User: The target is endoribonuclease YbeY from Coriobacteriales: MGVLLSNDAGLPLLLAEEEFEQALAAVLDEEGIAGAAEVSVTYVDDAEMRALNRTWRGIDAPTDVLSFGCDLDGAADADDDAVWGAPADEDAVIELGDIVLAPGVIAAQAPDFGSTPAEECRLMLVHGLLHLLGYDHMEEDDAVEMERRELAVLRALATARGDDPDAVEIGPVTRHRDDDARRRA

The starting minibinder is: SKRSKEPAFVRARTIRRIERLLEAGELEAVIEGILEMVRRQGAVLILMRTIRRLMAKFGLSNEDLERLKRKALENGFDYDQNEYLLVIYKPQ

Modelled complex:
Amino acid sequence: MGVLLSNDAGLPLLLAEEEFEQALAAVLDEEGIAGAAEVSVTYVDDAEMRALNRTWRGIDAPTDVLSFGCDLDGAADADDDAVWGAPADEDAVIELGDIVLAPGVIAAQAPDFGSTPAEECRLMLVHGLLHLLGYDHMEEDDAVEMERRELAVLRALATARGDDPDAVEIGPVTRHRDDDARRRA
Amino acid sequence: SKRSKEPAFVRARTIRRIERLLEAGELEAVIEGILEMVRRQGAVLILMRTIRRLMAKFGLSNEDLERLKRKALENGFDYDQNEYLLVIYKPQ
């Protein structure tokens, strides 16, 4: 109920469908948010992502994930006569906003970090969710904290799947391994 | 700034509402709803893939899309369209 998935292009999700709700729940749990929340997740191809990224951020290139925040708390829209695009003004599901994923970009970049497409997509989904909650990686300290939170969520999700949470590696460890490989070459 | 920096992406929930209205033959209500979003948010982003799917599903033509654009202009808005996006927005 908390994730509204849209995939008009019929692109590979890279994840099992239940993982979207599980990721939302795990992020809310890690962040101590009680109550119901809702997020929209939309899959786009690389060219569509490029167009969105150009329009939204002024960058003429595709990216793996974009997050479109919602400044408003509120309940889900009522049918009929509800104000289009307005915040709900009654008893509240928290509307986090929208996450747009480009599975083509995600799958293509996954080997660079020693990840499967599913692992990379899961990271991008969690990253987008944390970004909607106000986390930022522009400063070094903020980026380290965000990566720490991503790891905590991904480890919880690994446990939920029956996987080893201690085998989850992302962020600085993944990038450090890439740096080591380049130096050896 | 007089412009929104963060245009409203049309959410899956809103697409479902549009589908219900189009199924009921309510194209004018859809047009007015989109324009109301522009009034509130400053700008609205819609994927052309979604527009083409809706047009095919509900038998709408390019003339119907042009009607949305004309109504946007009549309300003092402007638009840009390329292969991937339609953006309708308040000019400066």
């Amino acid at each position: 109920m908390g994730v509204l998935l849209s995939n008009d292009a019929g692109l590979p999700l890279l994840l099992a469908e239940e993982e979207f709700e599980q990721a939302l729940a795990a992020v809310l749990d890690e962040e101590g948010i009680a109550g119901a929340a809702e997020v929209s997740v939309t899959y786009v191809d690389d060219a569509e992502m490029r167009a969105l990224n150009r329009t939204w951020r002024g960058i003429d290139a595709p990216t793996d994930v974009l997050s479109f925040g919602c400044d408003l708390d509120g309940a889900a829209d009522a049918d009929d006569d509800a104000v289009w695009g307005a915040p709900a003004d009654e008893d509240a599901v928290i509307e986090l906003g929208d996450i747009v994923l480009a599975p083509g970009v995600i799958a293509a970049q996954a080997p660079d970090f020693g990840s499967t497409p599913a692992e990379e997509c899961r990271l991008m989904l969690v990253h987008g969710l944390l970004h909607l909650l106000g986390y930022d990686h522009m400063e070094e300290d903020d980026a380290v904290e965000m990566e720490r939170r991503e790891l905590a969520v991904l480890r919880a999700l690994a446990t939920a799947r029956g996987d080893d949470p201690d085998a989850v590696e992302i962020g600085p460890v993944t990038r450090h391994r890439d740096d080591d490989a380049r130096r050896r070459a | 700034s007089k412009r929104s920096k963060e245009p409203a992406f049309v959410r899956a929930r809103t697409i479902r509402r549009i589908e219900r209205l189009l199924e009921a033959g309510e194209l004018e209500a859809v047009i007015e709803g989109i324009l109301e979003m522009v009034r509130r948010q400053g700008a609205v982003l819609i994927l052309m893939r979604t527009i083409r799917r809706l047009m095919a599903k509900f038998g709408l033509s390019n003339e119907d899309l042009e009607r949305l654009k004309r109504k946007a202009l009549e309300n003092g808005f402007d638009y840009d369209q390329n292969e991937y996006l339609l953006v309708i927005y308040k000019p400066q």

How does it sit on the target?

Model: All structures and binding effects described here are computed, not measured. The binder's F9, in a loop, lies against target T42, L52, F68, D98 and V100, while binder E6 and P7 rest on target W56. The first two helices gather around target V83 and W84. Binder L45, L47, Y84 and L85 cover the target's stretch from V44 to T55, and several binder arginines pair with acidic target residues.

User: With that as the parent, what does K5T+R11A+L47D do?

Model: Predicted affinity falls sharply. In the parent, loop residue K5 has no steady partner, R11 forms a salt bridge with target E95, and strand residue L47 touches target V44. Placing a charge beside that valine could be costly, but the candidate cannot be positioned reliably and no edit can be singled out.

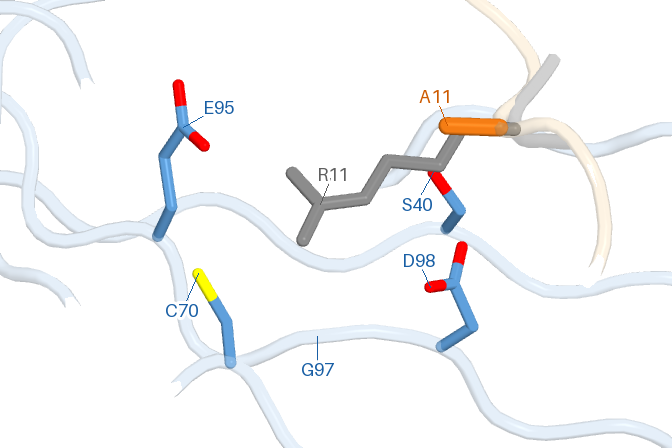
R11A is laid onto the parent's pose near target C70, E95 and D98, with the old side chain gray, the new one orange and target residues blue. Only one of the repeated predictions is pictured each time, with dashes for its possible hydrogen bonds; the description keeps to bonds found in a majority of the models.

User: What about R53H?

Model: It is predicted to impair binding severely. R53, in the binder's third helix, forms a salt bridge with target D8. Histidine is shorter and mostly neutral, but without a dependable model of this complex, it is unclear whether the lost bridge or histidine itself is responsible.

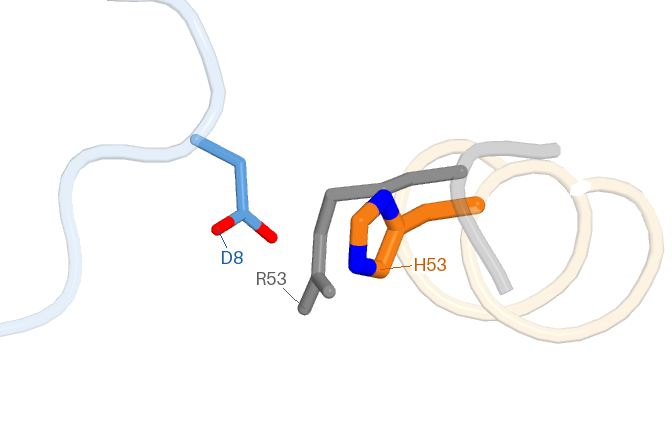
R53H is shown beside target D8.

User: And R49M, in the same helix?

Model: Computed binding goes down steeply. Binder R49 lies against target D8 and A9 and pairs with target D45 and E48. The candidate's placement is uncertain, but methionine plausibly suits this acidic patch poorly, since it has no charge and cannot donate a side-chain hydrogen bond.

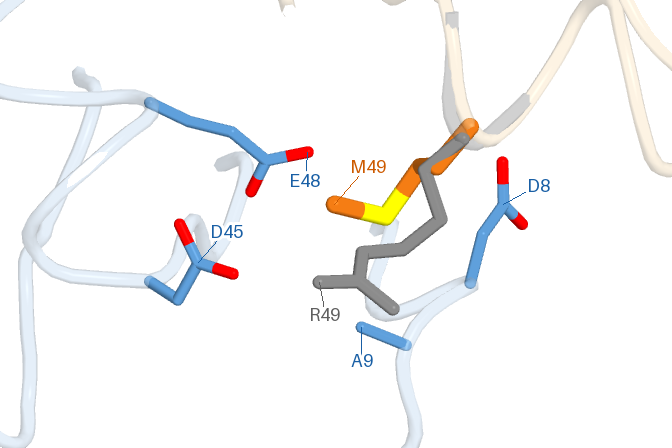
R49M is shown among target D8, A9, D45 and E48.

User: How does E6D+F9S+R13Q fare?

Model: The combination is computed to be unfavorable. In the parent, E6 touches target W56, F9 fills the patch around target L52 and F68, and R13, in the first helix, pairs with target E38. Serine would leave much of that patch uncovered, and glutamine removes a charge. Either could matter, though no trustworthy pose is available to check.

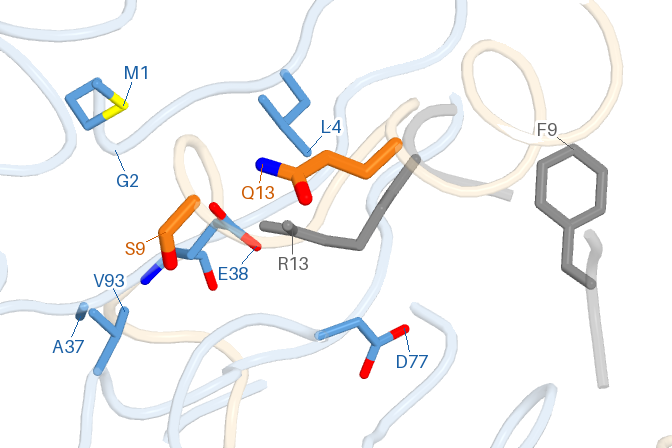
R13Q+F9S is laid onto the parent's pose, with target residues including L4, E38 and V93.

User: What if those positions become E6D+F9W+R13E?

Model: Predicted affinity is about unchanged. Binder W9 keeps the phenylalanine's contacts and adds a hydrogen bond to target T42, suggesting that this site accepts another large aromatic. Binder D6 moves to target F68 and the G69 backbone, while E13 trades the salt bridge for the backbone of target A88. Binder L45 loses target T55. Gains and losses may cancel, and the parent stays.

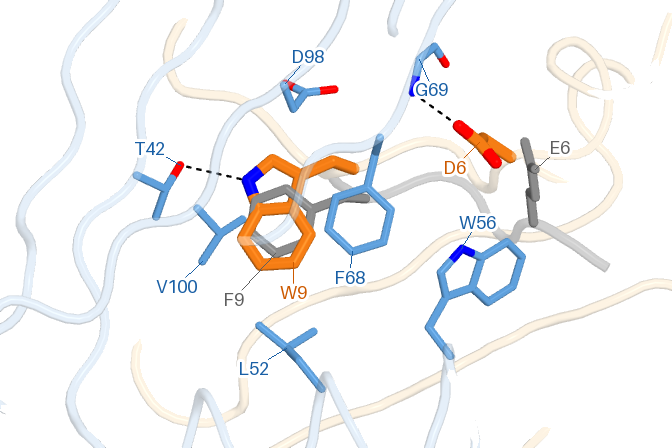
F9W+E6D is shown with target residues including T42, L52, F68 and G69.

User: What happens with E6M+P7L+R49N?

Model: Computed binding holds roughly level, so these edits are not kept. Binder M6 has no steady contact, but L7 covers target T55 and W56. N49 replaces the arginine's salt bridges with a hydrogen bond to target E48. Set beside R49M, this hints that a polar partner can suffice there, although the loop edits may be compensating.

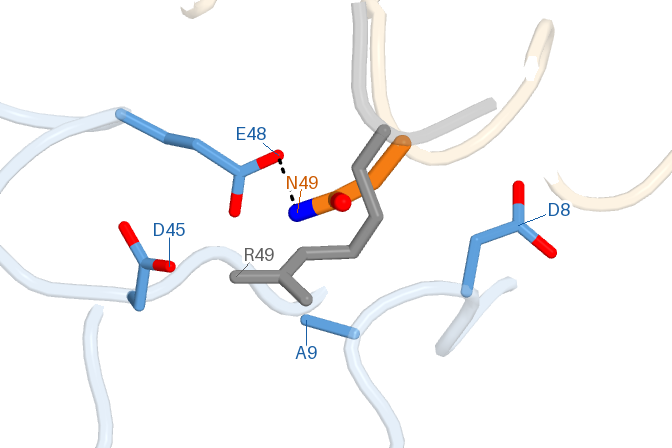
R49N is shown with target D8, A9, D45 and E48.

User: What does R17I do?

Model: Predicted affinity rises sharply. Both side chains touch target W84 from the first helix, but isoleucine offers a compact nonpolar surface that probably fits the indole ring better. The binder also shifts: its I34 reaches target W84, and its R11 gains target S40 and a salt bridge with D80. The benefit may therefore extend beyond the edited site. This candidate becomes the parent.

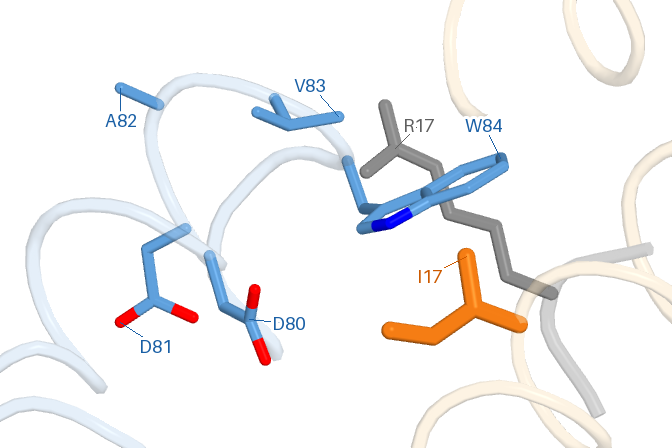
R17I is shown beside the target loop from D80 to W84.

User: On that parent, what about R11Q+T14N+M37I?

Model: Together they are predicted to impair binding. Binder Q11 keeps target D98 but gives up the salt bridges to D80 and E95. In the helices, N14 only grazes target W84, where threonine sat snugly, while I37 keeps that tryptophan and adds target V83. Looser packing on W84 may contribute, but the effects cannot be separated.

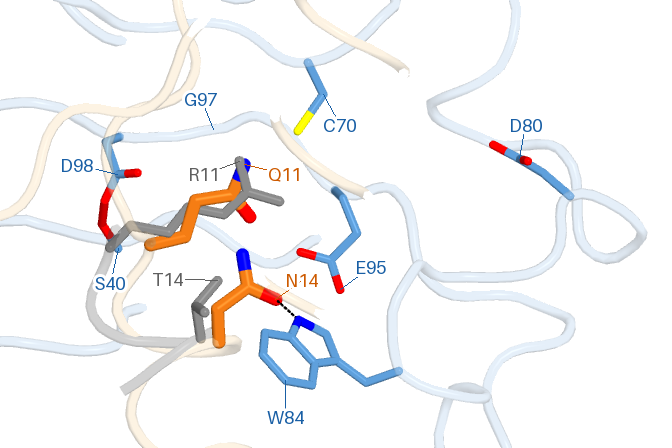
R11Q+T14N is shown with target residues including D80, W84, E95 and D98.

User: And R13A alone?

Model: Computed binding goes down. In this parent, R13 lies on target L4 and pairs with target E38, D81, E90 and E95. Alanine retains only the backbone hydrogen bond to target S40. The long polar side chain appears useful, though the earlier candidate carrying R13E suggests that positive charge is not essential in every setting.

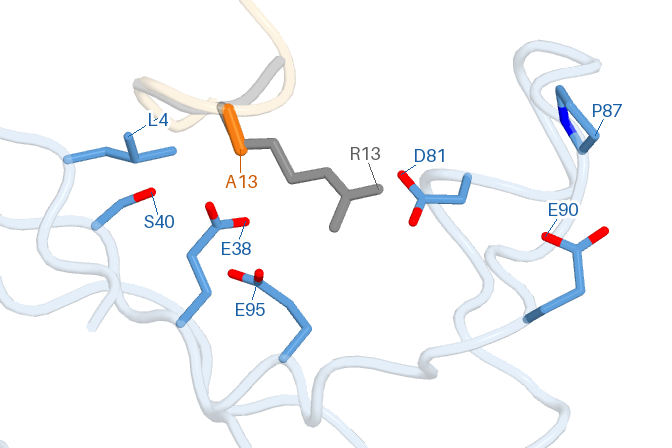
R13A is shown with target residues including L4, E38, S40 and E95.

User: How about E6T+L45V+L47Y?

Model: This is computed to be strongly unfavorable. The parent's E6 rests on target W56. In its first strand, L45 brushes target L52, T55 and F68, and L47 meets target V44 and E48. Valine shortens one side chain and tyrosine enlarges the other, which might spoil the strand's fit, but the model settles on no clear pose and the cause remains open.

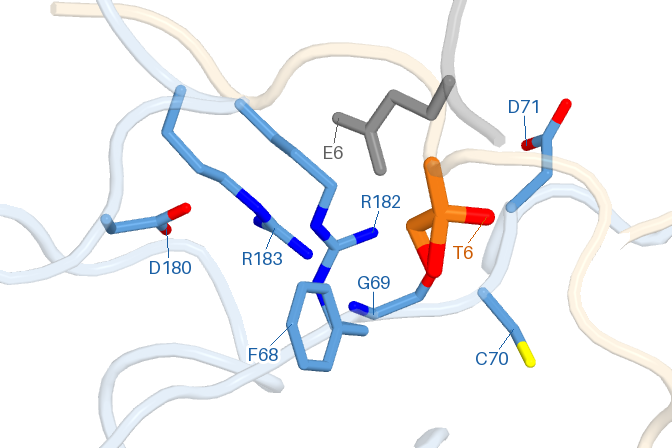
E6T is shown with target residues including F68, G69 and D71.

User: What comes of R16Q+R53S+Y84D?

Model: The set is predicted to improve binding. Binder Q16 touches target L4 as arginine did, and S53 gives up the salt bridge, scarcely reaching target D8. In a binder loop, D84 keeps target A47 and E48, loses A51 and sits near the like charge of target D45. These local changes do not explain the gain. Elsewhere, binder E6 gains a hydrogen bond to the target's G69 backbone and L45 settles onto target L52, while binder T50 loses its hydrogen bond to target D8. All three edits pass into the parent.

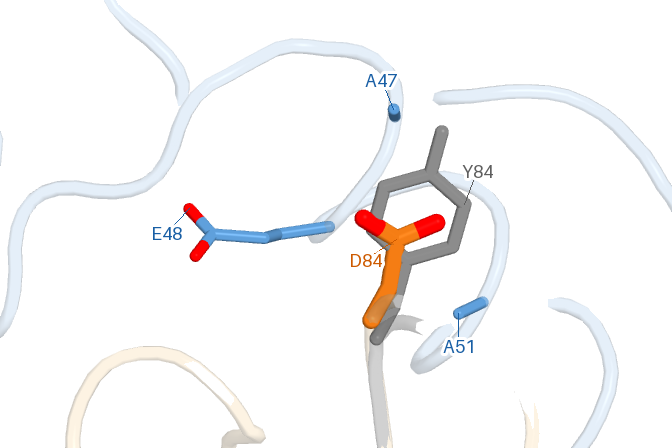
Y84D is shown against target A47, E48 and A51.

User: What if S53R puts that arginine back?

Model: Predicted affinity falls. The salt bridge to target D8 returns, and binder R11 gains another with target D98, so the contacts do not account for the loss. The comparison does isolate position 53: serine is favored over arginine in this background, and it stays.

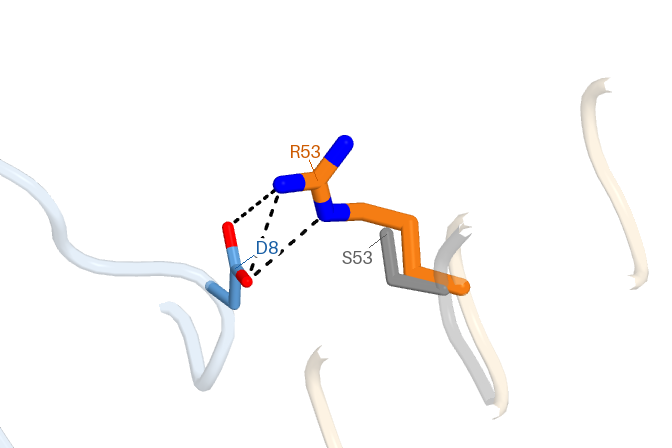
S53R is shown next to target D8.

User: What does E36W do?

Model: It is predicted to impair binding greatly. E36, in the second helix, touches target V83, whereas tryptophan meets target D81 and W84. Binder R11 and T14 lose their polar links to target D80, and binder M37 loses target V83. The bulky ring seems to disturb how this target loop lies against the binder.

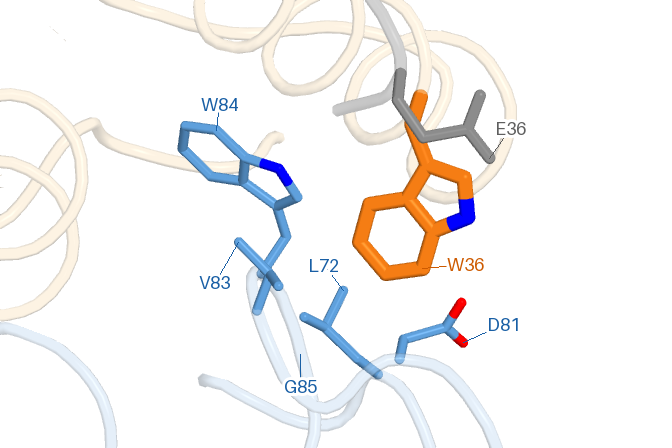
E36W is shown with target residues including D81, V83 and W84.

User: And L45Y?

Model: Computed binding goes down a long way. Leucine touches target L52 and T55. Tyrosine keeps both, adds target W56 and F68, and hydrogen-bonds to the target backbone, while binder L47 loses target L52. The larger ring may displace the strand, but the contacts alone do not explain so large a loss.

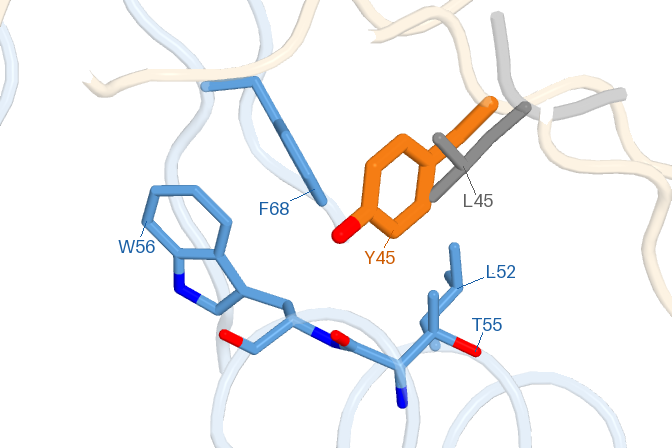
L45Y is shown among target L52, T55, W56 and F68.

User: How does R11G fare?

Model: The edit is computed to be favorable, and it joins the parent. Arginine touched target S40 and D98 and paired with target D80 and E95, while glycine only skims target S40, T42 and D98. Binder T14 also loses target D80, and binder E36 and M37 lose target V83. Glycine's flexibility might relax the loop near binder F9, but the contacts offer no explanation.

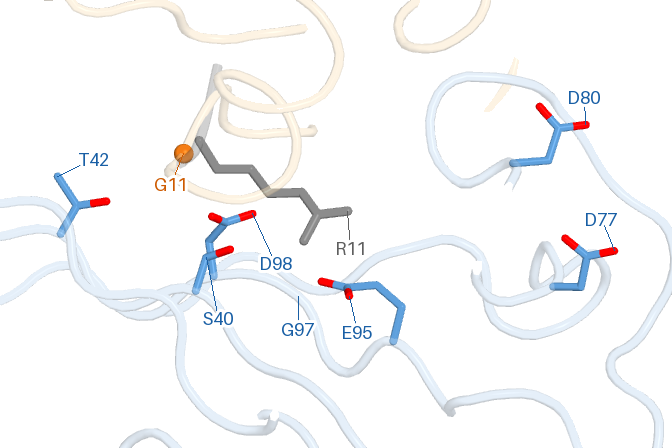
R11G is shown with target residues including S40, D80, E95 and D98.

User: What about P7Y?

Model: Predicted affinity stays about the same. Proline touches target W56 and F68, whereas tyrosine lies on T55 and W56. Binder L45 gains target T55 as binder L85 loses it, and binder E6 loses its hydrogen bond to target G69. This looks like an even trade, and proline stays.

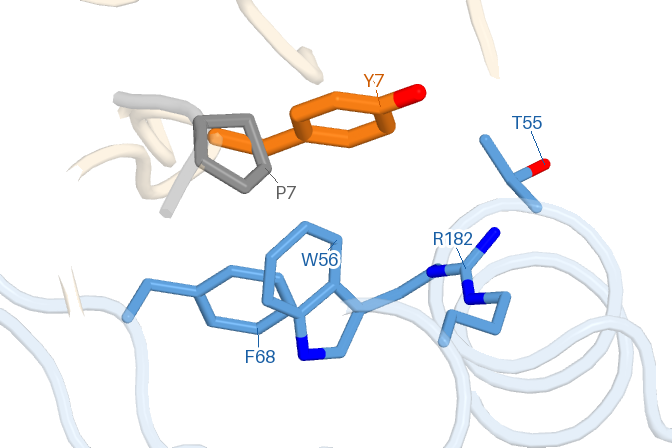
P7Y is shown with target T55, W56, F68 and R182.

User: Which design comes out best overall?

Model: The one carrying R11G+R16Q+R17I+R53S+Y84D: SKRSKEPAFVGARTIQIIERLLEAGELEAVIEGILEMVRRQGAVLILMRTIRSLMAKFGLSNEDLERLKRKALENGFDYDQNEDLLVIYKPQ

Its predicted binding is far better than the starting design's, and its interface is modelled with confidence.

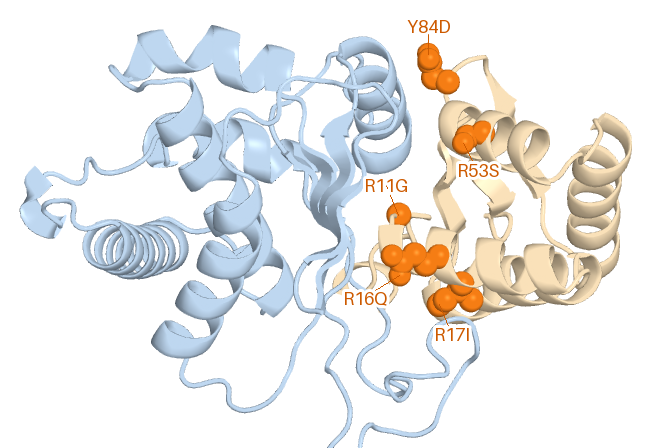
The whole final complex is shown with the target pale blue, the binder pale orange and side chains that differ from the start as orange spheres.

User: What does this target want from a binder?

Model: The predictions favor a compact hydrophobic residue at binder position 17, facing target W84 alongside binder M37. They also point to an aromatic at position 9 for the patch around target L52 and F68, and they retain leucines at 45, 47 and 85 along the neighboring target surface. The evidence at 9 and 47 comes only from combined edits, and 85 is untested.

For the acidic patches, they favor arginine at binder 13, facing target E38 and E95, and arginine or possibly another hydrogen-bond donor at 49, facing target D45 and E48. Salt bridges are not always worth keeping, since glycine at 11 and serine at 53 are each preferred to arginine. Binder positions 6 and 7 appear to tolerate some change.

The predictions argue against alanine at 13, methionine at 49, histidine at 53, tryptophan at 36 and tyrosine at 45, even where a larger ring makes new contacts.